# Minibinder mutations against 7,8-dihydroneopterin aldolase

The target is bacterial 7,8-dihydroneopterin aldolase.

Target sequence: MSRDIVYIRDLQVETIIGIYDWERKIKQTVSIDIEMATDIAKAAKSDNIEDALNYKAVGKRIIKLVADSEYQLIETMVETIAQIVLKEFNVNWLRLRVSKPGALRGAKDVGIVIERQNAE

Starting binder sequence: GKKYRAKIIKRYPNGYAQRFFVEADSIKELKEDVKEFVEYIIKDYSEDGEKIKKEVTEDEKNLKITVKGDSFTLKAKLYSEKEQKKFKELQ

Predicted structure:
Amino acid sequence: MSRDIVYIRDLQVETIIGIYDWERKIKQTVSIDIEMATDIAKAAKSDNIEDALNYKAVGKRIIKLVADSEYQLIETMVETIAQIVLKEFNVNWLRLRVSKPGALRGAKDVGIVIERQNAE
Amino acid sequence: GKKYRAKIIKRYPNGYAQRFFVEADSIKELKEDVKEFVEYIIKDYSEDGEKIKKEVTEDEKNLKITVKGDSFTLKAKLYSEKEQKKFKELQ
């Protein structure tokens, strides 16, 4: 199925993440990428910002959630972000990646990608 | 919010990096936490057989640690007084 996407790439947020003792005290930077299905055609026809997905508001909401959080698992963080975006914004499908840059020796990053959609 | 902040960057030869931020309510506490974390990193790489060289520059309000291993470098530095003032304003 083909769909139009609004995206945010490499949204970097400082947060507490992980299970080790030092991870409970020391902030790390995580990188967040999100793709959100949206109706581009309607906004393009009207040229009215009210018809477009408010990606600024989405970004601000994600930053606040993550920066204020102290998750142990990236799995919990990524699922929580997804459910909030689906619930609080007019978004019915998304793909979300949360990663920790440099967390594995030699790797660019380590992270999780999920795809979620509203049930209907 | 915490009053003082330090930044730690661990870099690999391929250009990738991991960034950490340590926060505390006193310079003494901040230095202790930074040193503890740096020693944890050194131990981890030493147990993998890496040769480690550490250089420390410190005075009453400042700490800078540079670590060089076979597969990484690490720099830890407390925020300057100007940077700490800006950090407190954002809290």
């Amino acid at each position: 199925m083909s769909r139009d996407i609004v995206y945010i790439r490499d949204l970097q947020v400082e947060t507490i993440i992980g299970i080790y003792d030092w991870e409970r005290k020391i902030k790390q930077t995580v990188s967040i990428d999100i793709e959100m299905a949206t109706d581009i055609a309607k906004a393009a026809k009207s040229d009215n910002i009210e018809d477009a997905l408010n990606y600024k508001a989405v970004g601000k909401r994600i930053i606040k959630l993550v920066a204020d959080s102290e998750y142990q698992l990236i799995e919990t963080m990524v699922e929580t972000i997804a459910q909030i975006v689906l619930k609080e914004f007019n978004v019915n499908w998304l793909r979300l990646r949360v990663s920790k840059p440099g967390a594995l020796r030699g790797a660019k990053d380590v992270g999780i990608v999920i795809e979620r959609q509203n049930a209907e | 919010g915490k009053k003082y902040r330090a930044k730690i960057i661990k870099r690999y030869p391929n250009g990738y990096a991991q960034r950490f931020f340590v926060e505390a309510d006193s310079i003494k506490e901040l230095k202790e936490d930074v040193k503890e974390f740096v020693e944890y990193i050194i131990k981890d790489y030493s147990e993998d057989g890496e040769k480690i060289k550490k250089e420390v520059t410190e005075d009453e309000k400042n700490l800078k640690i540079t670590v060089k291993g076979d597969s990484f470098t690490l720099k830890a530095k407390l925020y300057s007084e100007k940077e700490q003032k800006k950090f407190k304003e954002l809290q």

All structures and outcomes here are computed predictions of the interface, untested by experiment.

## Step 1: F20Q

F20Q, in the binder's second strand, is predicted to be damaging. F20 lies against target W22, I26 and Q28, whereas glutamine keeps only I26, and binder V22 loses its own contact with I26. A polar amide probably suits this largely hydrophobic patch poorly. The starting design remains the template for further mutations.

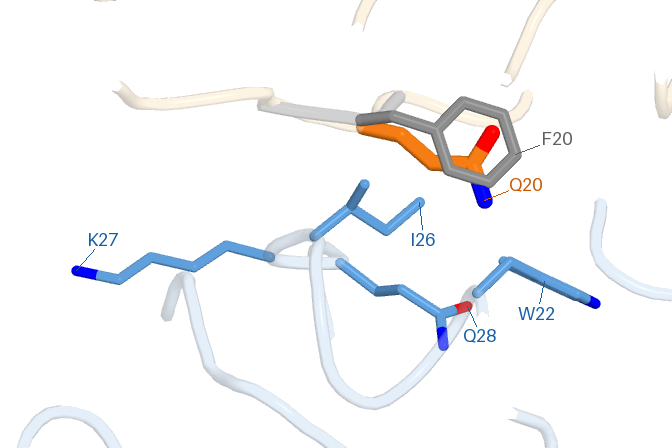
F20Q beside target W22, I26, K27 and Q28, with the old side chain gray, the new one orange and target residues blue. The close-ups each come from a single predicted structure, whose polar contacts are dashed; the text counts only contacts that most of the models share.

## Step 2: Q18T/Y40L

Q18T/Y40L, in the second strand and first helix respectively, ranks lower than the template and is dropped. Threonine loses the hydrogen bond from Q18 to target Q28 and only grazes P101 and G102, while leucine preserves the contact with target W22. Binder Y12 also loses its hydrogen bond to the target's G102 backbone. These losses may matter, but neither mutation is tested alone.

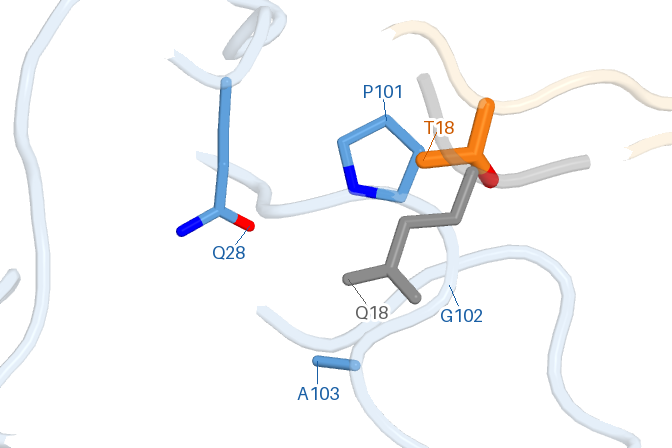
Q18T with target Q28, P101, G102 and A103.

## Step 3: E50S

The loop mutation E50S is predicted to be tolerated, leaving the rank about the same. Neither glutamate nor serine makes lasting contact with the target, which probably explains why removing the charge matters little. The template keeps E50.

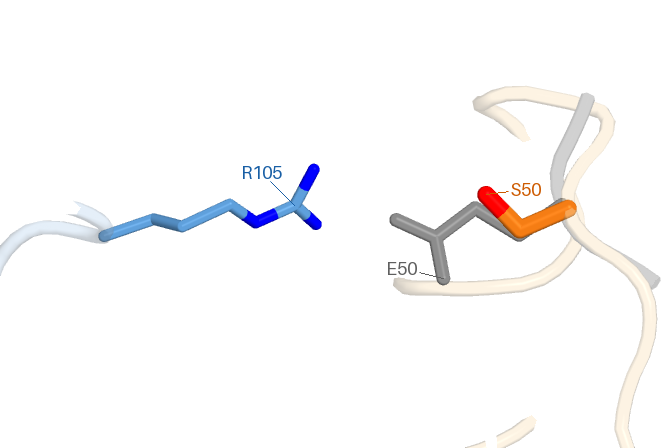
E50S with target R105.

## Step 4: V22I

V22I, in the second strand, ranks lower and is not retained. Both side chains rest against target I26, and binder Y40 even gains a hydrogen bond to target W22. The contacts do not explain the decline, although room for an extra carbon may be limited.

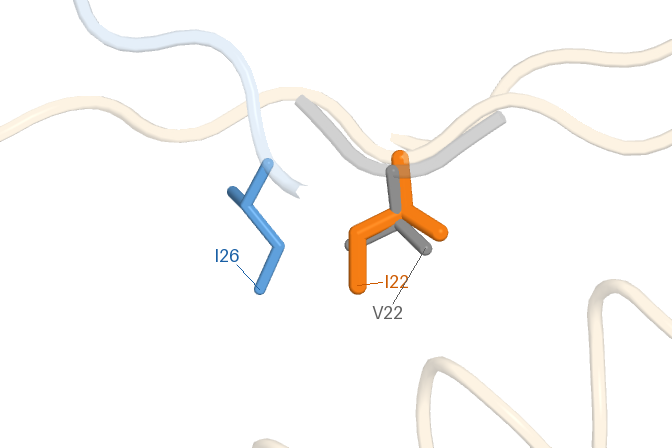
V22I with target I26.

## Step 5: Y16F/V22L

The second-strand pair Y16F/V22L is predicted to be severely damaging and is discarded. In the template, Y16 meets target A107 and K108, and V22 meets I26. The variant cannot be placed reliably on the target, so the effects of removing the hydroxyl and enlarging the valine cannot be traced or separated.

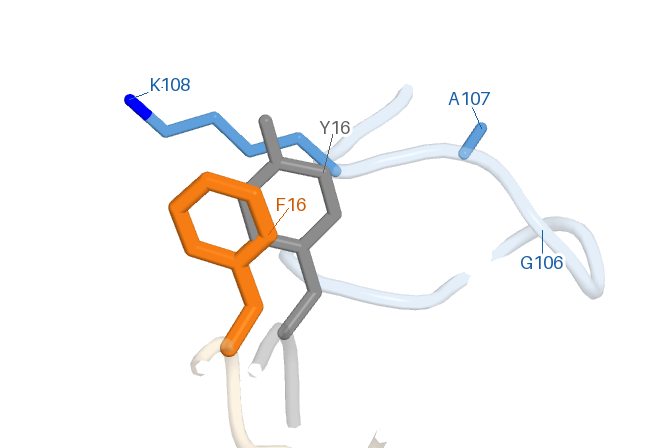
Y16F with target G106, A107 and K108.

## Step 6: R19K/V22M

R19K/V22M, also in the second strand, ranks lower, and the template stands. R19 only brushes target K27, Q28 and T29, while K19 forms a hydrogen bond between its backbone and that of T29. Methionine maintains the contact with target I26. The contacts offer no clear cause, though a cost from enlarging V22 would agree with step 4.

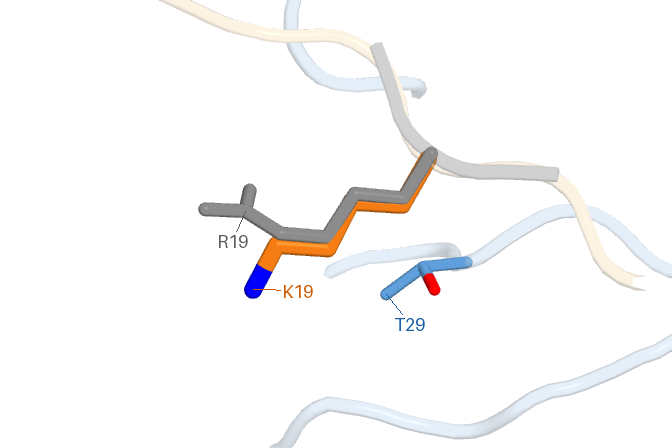
R19K with target T29.

## Step 7: Y12V

Y12V, in the first strand, is predicted to be tolerated, with little change in rank. Y12 touches target G102 and hydrogen-bonds to its backbone, whereas valine has no persistent target contact. The tyrosine therefore seems to contribute little overall, but it stays in the template.

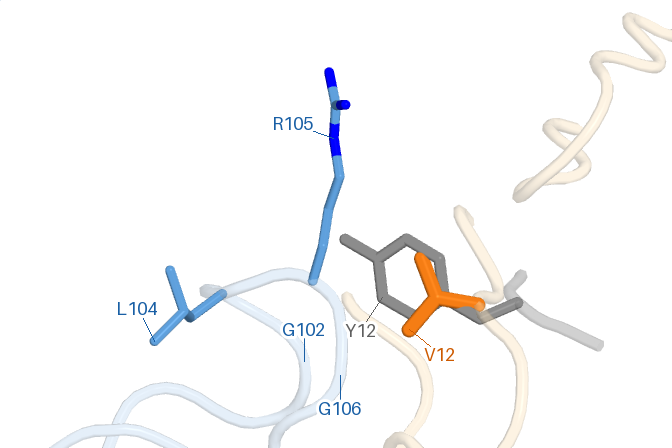
Y12V with target G102, L104, R105 and G106.

## Step 8: A17E/F37W

A17E/F37W, spanning the second strand and first helix, ranks far lower and is set aside. A17 originally skims target P101 and G102, and F37 sits against target W22 and I26. No dependable binding arrangement emerges for the variant. Either the added charge or the larger ring could be responsible.

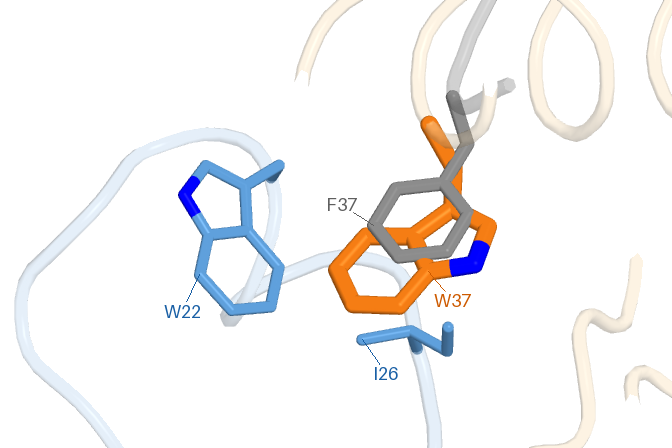
F37W with target W22 and I26.

## Step 9: R19Y

On its own, the second-strand mutation R19Y is predicted to be damaging and is not kept. As with lysine, slight contact with target K27, Q28 and T29 gives way to a backbone hydrogen bond with T29. That bond does not ensure a better design, and the contacts leave the decline unexplained.

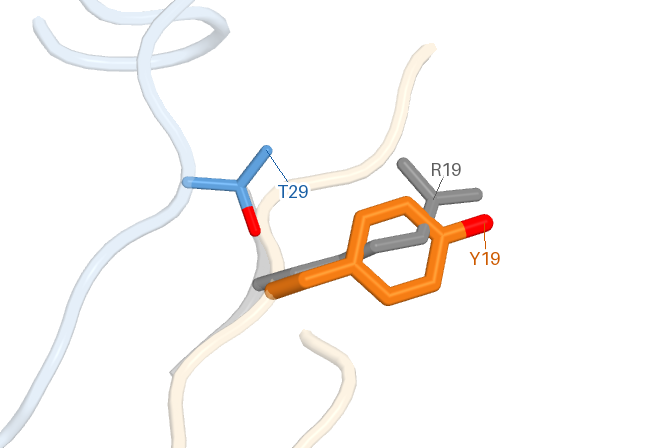
R19Y with target T29.

## Step 10: Y16A/R19A

Y16A/R19A, in the second strand, is predicted to be advantageous and becomes the template. A16 keeps the contact with target K108 but gives up A107, and A19 remains only lightly engaged with target K27, Q28 and T29. Binder D44 gains a backbone hydrogen bond to target R105. Smaller side chains may let the strand settle more easily, although neither alanine can be credited individually.

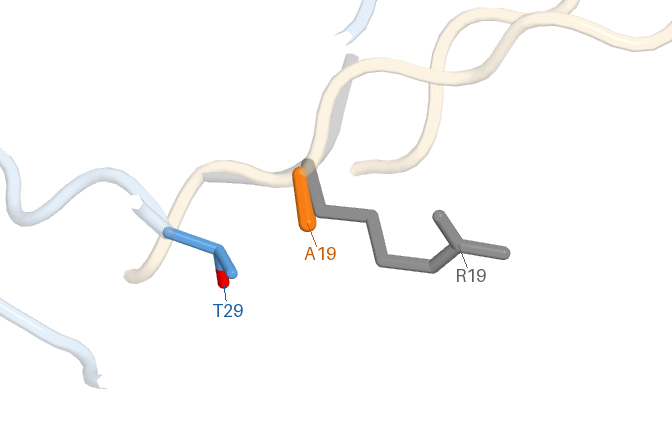
R19A with target T29.

## Step 11: A16L

A16L, in the same strand, ranks far lower, so A16 stays. Leucine still contacts target K108, but binder N14 loses its hydrogen bond to the target's G106 backbone, and binder F21 loses side-chain contact with target K27. The branched side chain may shift the binder. Size alone is an incomplete explanation, since the starting design accommodates tyrosine here.

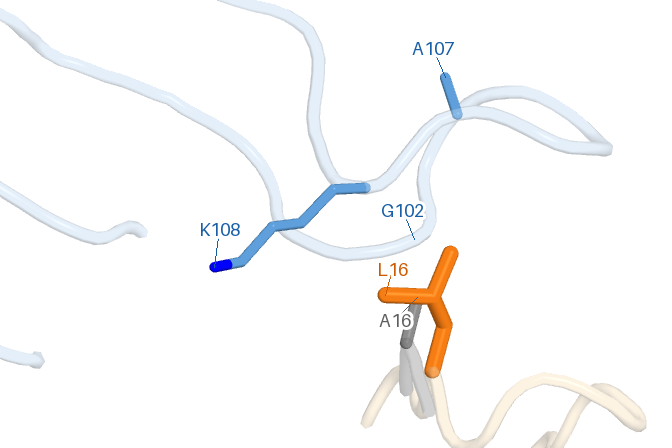
A16L with target G102, A107 and K108.

## Step 12: Y12Q

The first-strand mutation Y12Q ranks higher and is carried forward. In this template, Y12 touches target G102 and R105 and hydrogen-bonds to the G102 backbone. Glutamine extends the hydrogen bonding to the backbones of L104 and G106. Its flexible amide can both donate and accept hydrogen bonds, which probably suits this target loop better than tyrosine or valine does.

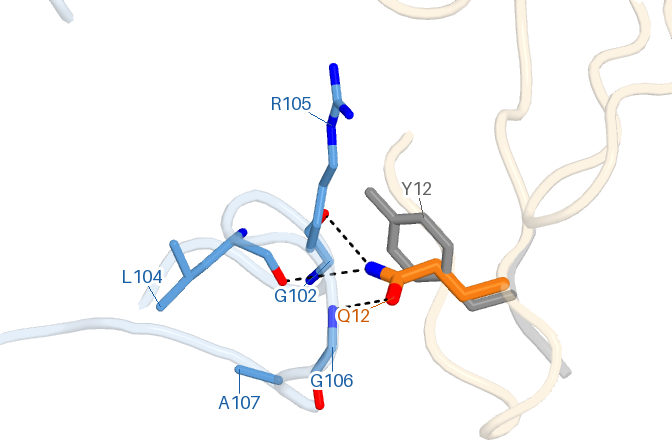
Y12Q with target G102, L104, R105, G106 and A107.

## Step 13: F20L

F20L, in the second strand, is predicted to be advantageous and joins the template. Leucine preserves the contacts with target W22, I26 and Q28. Binder A19 gains a backbone hydrogen bond to target T29, and binder E36 a salt bridge to target K25, although binder F21 loses side-chain contact with target K27. Leucine may fill the hydrophobic patch while letting the strands pair more closely.

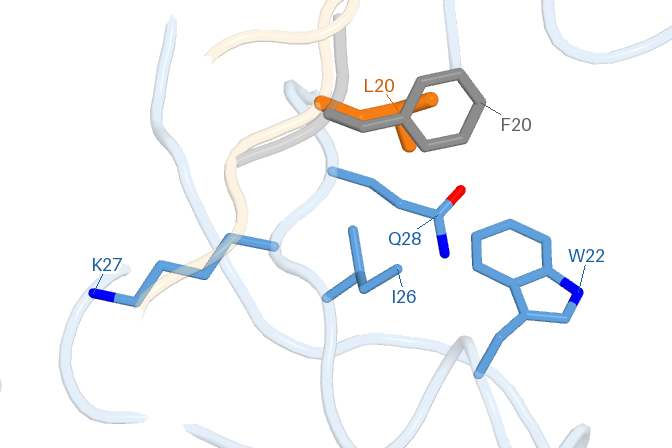
F20L with target W22, I26, K27 and Q28.

## Step 14: E23S

E23S, in the second strand, ranks lower, and the glutamate is retained. E23 lies against target K27 and forms a salt bridge with it, but also sits near the like charge of target E14. Serine makes no sustained target contact. Losing the interaction with K27 apparently outweighs any relief from repulsion.

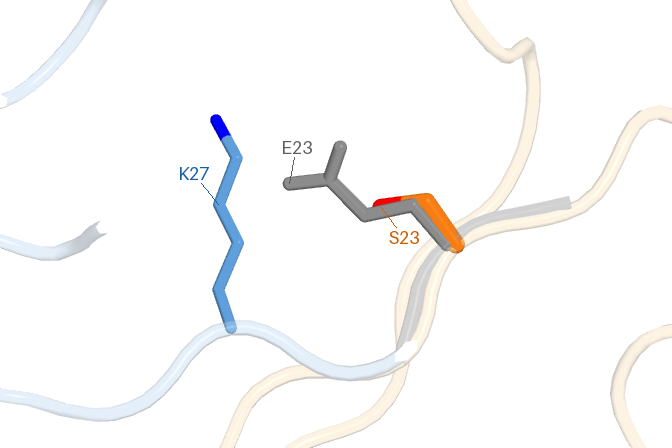
E23S with target K27.

## Step 15: L20A

The second-strand mutation L20A is predicted to be severely damaging and is rejected. Leucine's packing with target W22, I26 and Q28 dwindles to glancing contact with I26, K27 and Q28. Binder A19 loses a backbone hydrogen bond to target T29, though binder Q18 gains a bond to target Q28. A methyl group probably leaves the patch underfilled.

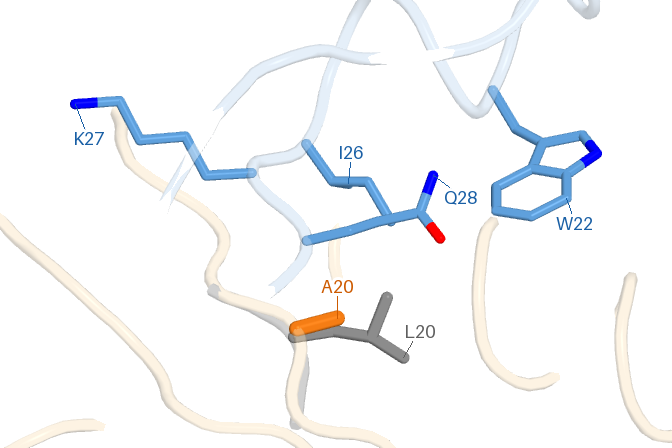
L20A with target W22, I26, K27 and Q28.

## Step 16: V22F

V22F, in the second strand, ranks far lower, leaving the template unchanged. Phenylalanine still meets target I26, but binder Q12 loses its hydrogen bonds to the target's G102 and L104 backbones, and binder A19 loses one to target T29. These distant losses suggest that the ring displaces the binder, consistent with limited room at position 22.

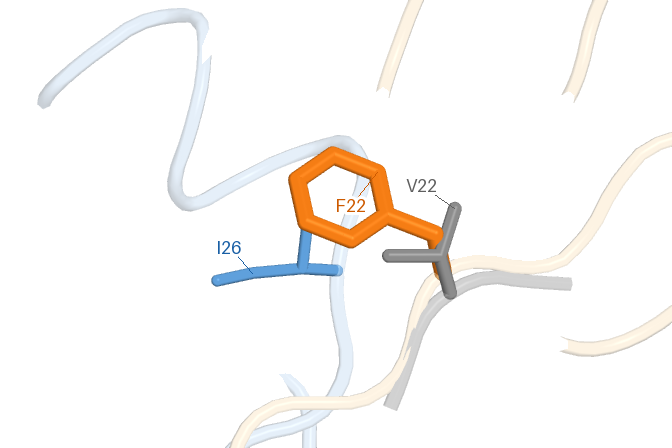
V22F with target I26.

## Step 17: L20V

L20V, again in the second strand, is predicted to be damaging, so leucine stays. Valine contacts target I26 but no longer W22 or Q28, and binder Q12 loses its hydrogen bond to the target's G102 backbone. Hydrophobicity alone appears insufficient without the length to span the patch.

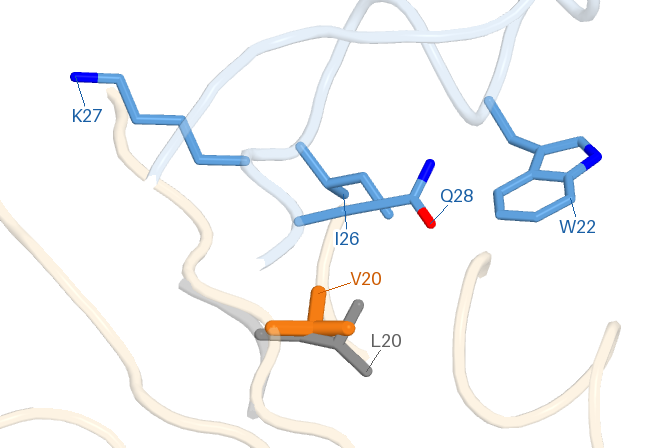
L20V with target W22, I26, K27 and Q28.

## Step 18: K88R

K88R, in the second helix, is predicted to be tolerated and ranks about level with the template, which keeps K88. Neither side chain engages the target consistently, and the positive charge is conserved, so little effect is expected.

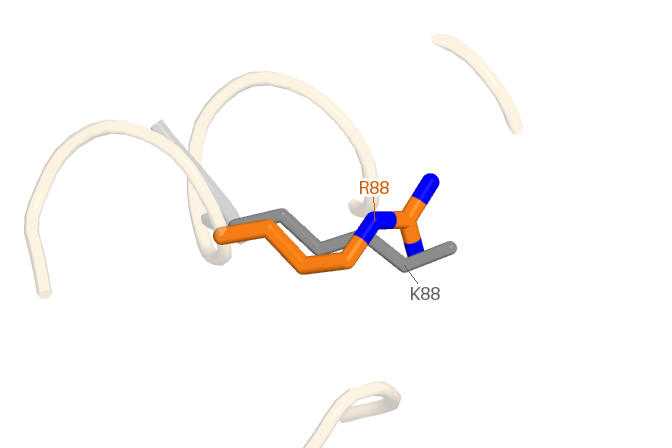
K88R, with no target residue close enough to be drawn.

## Step 19: Q12L/Q18H

Q12L/Q18H, across the first and second strands, ranks far lower and is not adopted. Q12 touches target R105 and hydrogen-bonds to the backbones of G102, L104, G106 and A107, whereas leucine merely grazes A107. Histidine exchanges Q18's contacts with target G102 and A103 for P101 and G102, adding a hydrogen bond to the K108 backbone. Binder N14 loses its bond to target G106. Loss of the Q12 amide is a plausible cause, but the mutations are not separated.

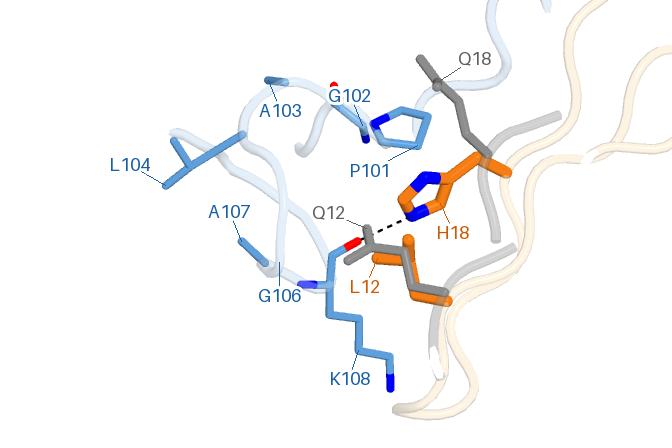
Q12L/Q18H with target P101, G102, A103, L104, G106, A107 and K108.

## Resulting design

The best design is the template from step 13, carrying Y12Q/Y16A/R19A/F20L. It ranks far higher than the starting design, and its interface is predicted with confidence.

Final binder sequence: GKKYRAKIIKRQPNGAAQALFVEADSIKELKEDVKEFVEYIIKDYSEDGEKIKKEVTEDEKNLKITVKGDSFTLKAKLYSEKEQKKFKELQ

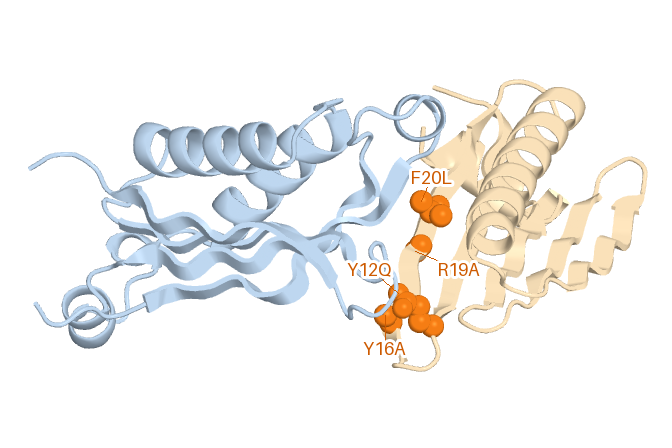
The whole final complex, with the target pale blue, the binder pale orange and side chains that differ from the start as orange spheres.

## What the predictions favor

The predictions favor a binder strand that pairs with target K27 and T29 through the backbones of F21 and A19, beside hydrophobic cover for target W22 and I26. Leucine is the best residue tried at binder position 20, ahead of phenylalanine, while glutamine, valine and especially alanine are unfavorable. Valine is preferred at position 22, where every variant with a larger side chain ranks lower. Binder F37 and Y40 complete this patch, though neither is mutated alone.

Along the target loop from G102 to A107, the predictions favor polar partners for the backbone, chiefly glutamine at binder position 12, accompanied by K10 and N14. Alanines at binder positions 16 and 19 are favored as a pair, while leucine at 16 and tyrosine at 19 are best avoided.

Complementary charges complete the modelled interface: binder R5 pairs with target E14, E23 with K27, D33 and E36 with K25, and D44 and D48 with R105. Of these, only E23 is tested, and the predictions favor keeping its carboxylate. The mutations at binder positions 50 and 88, which lack lasting target contact, make little difference.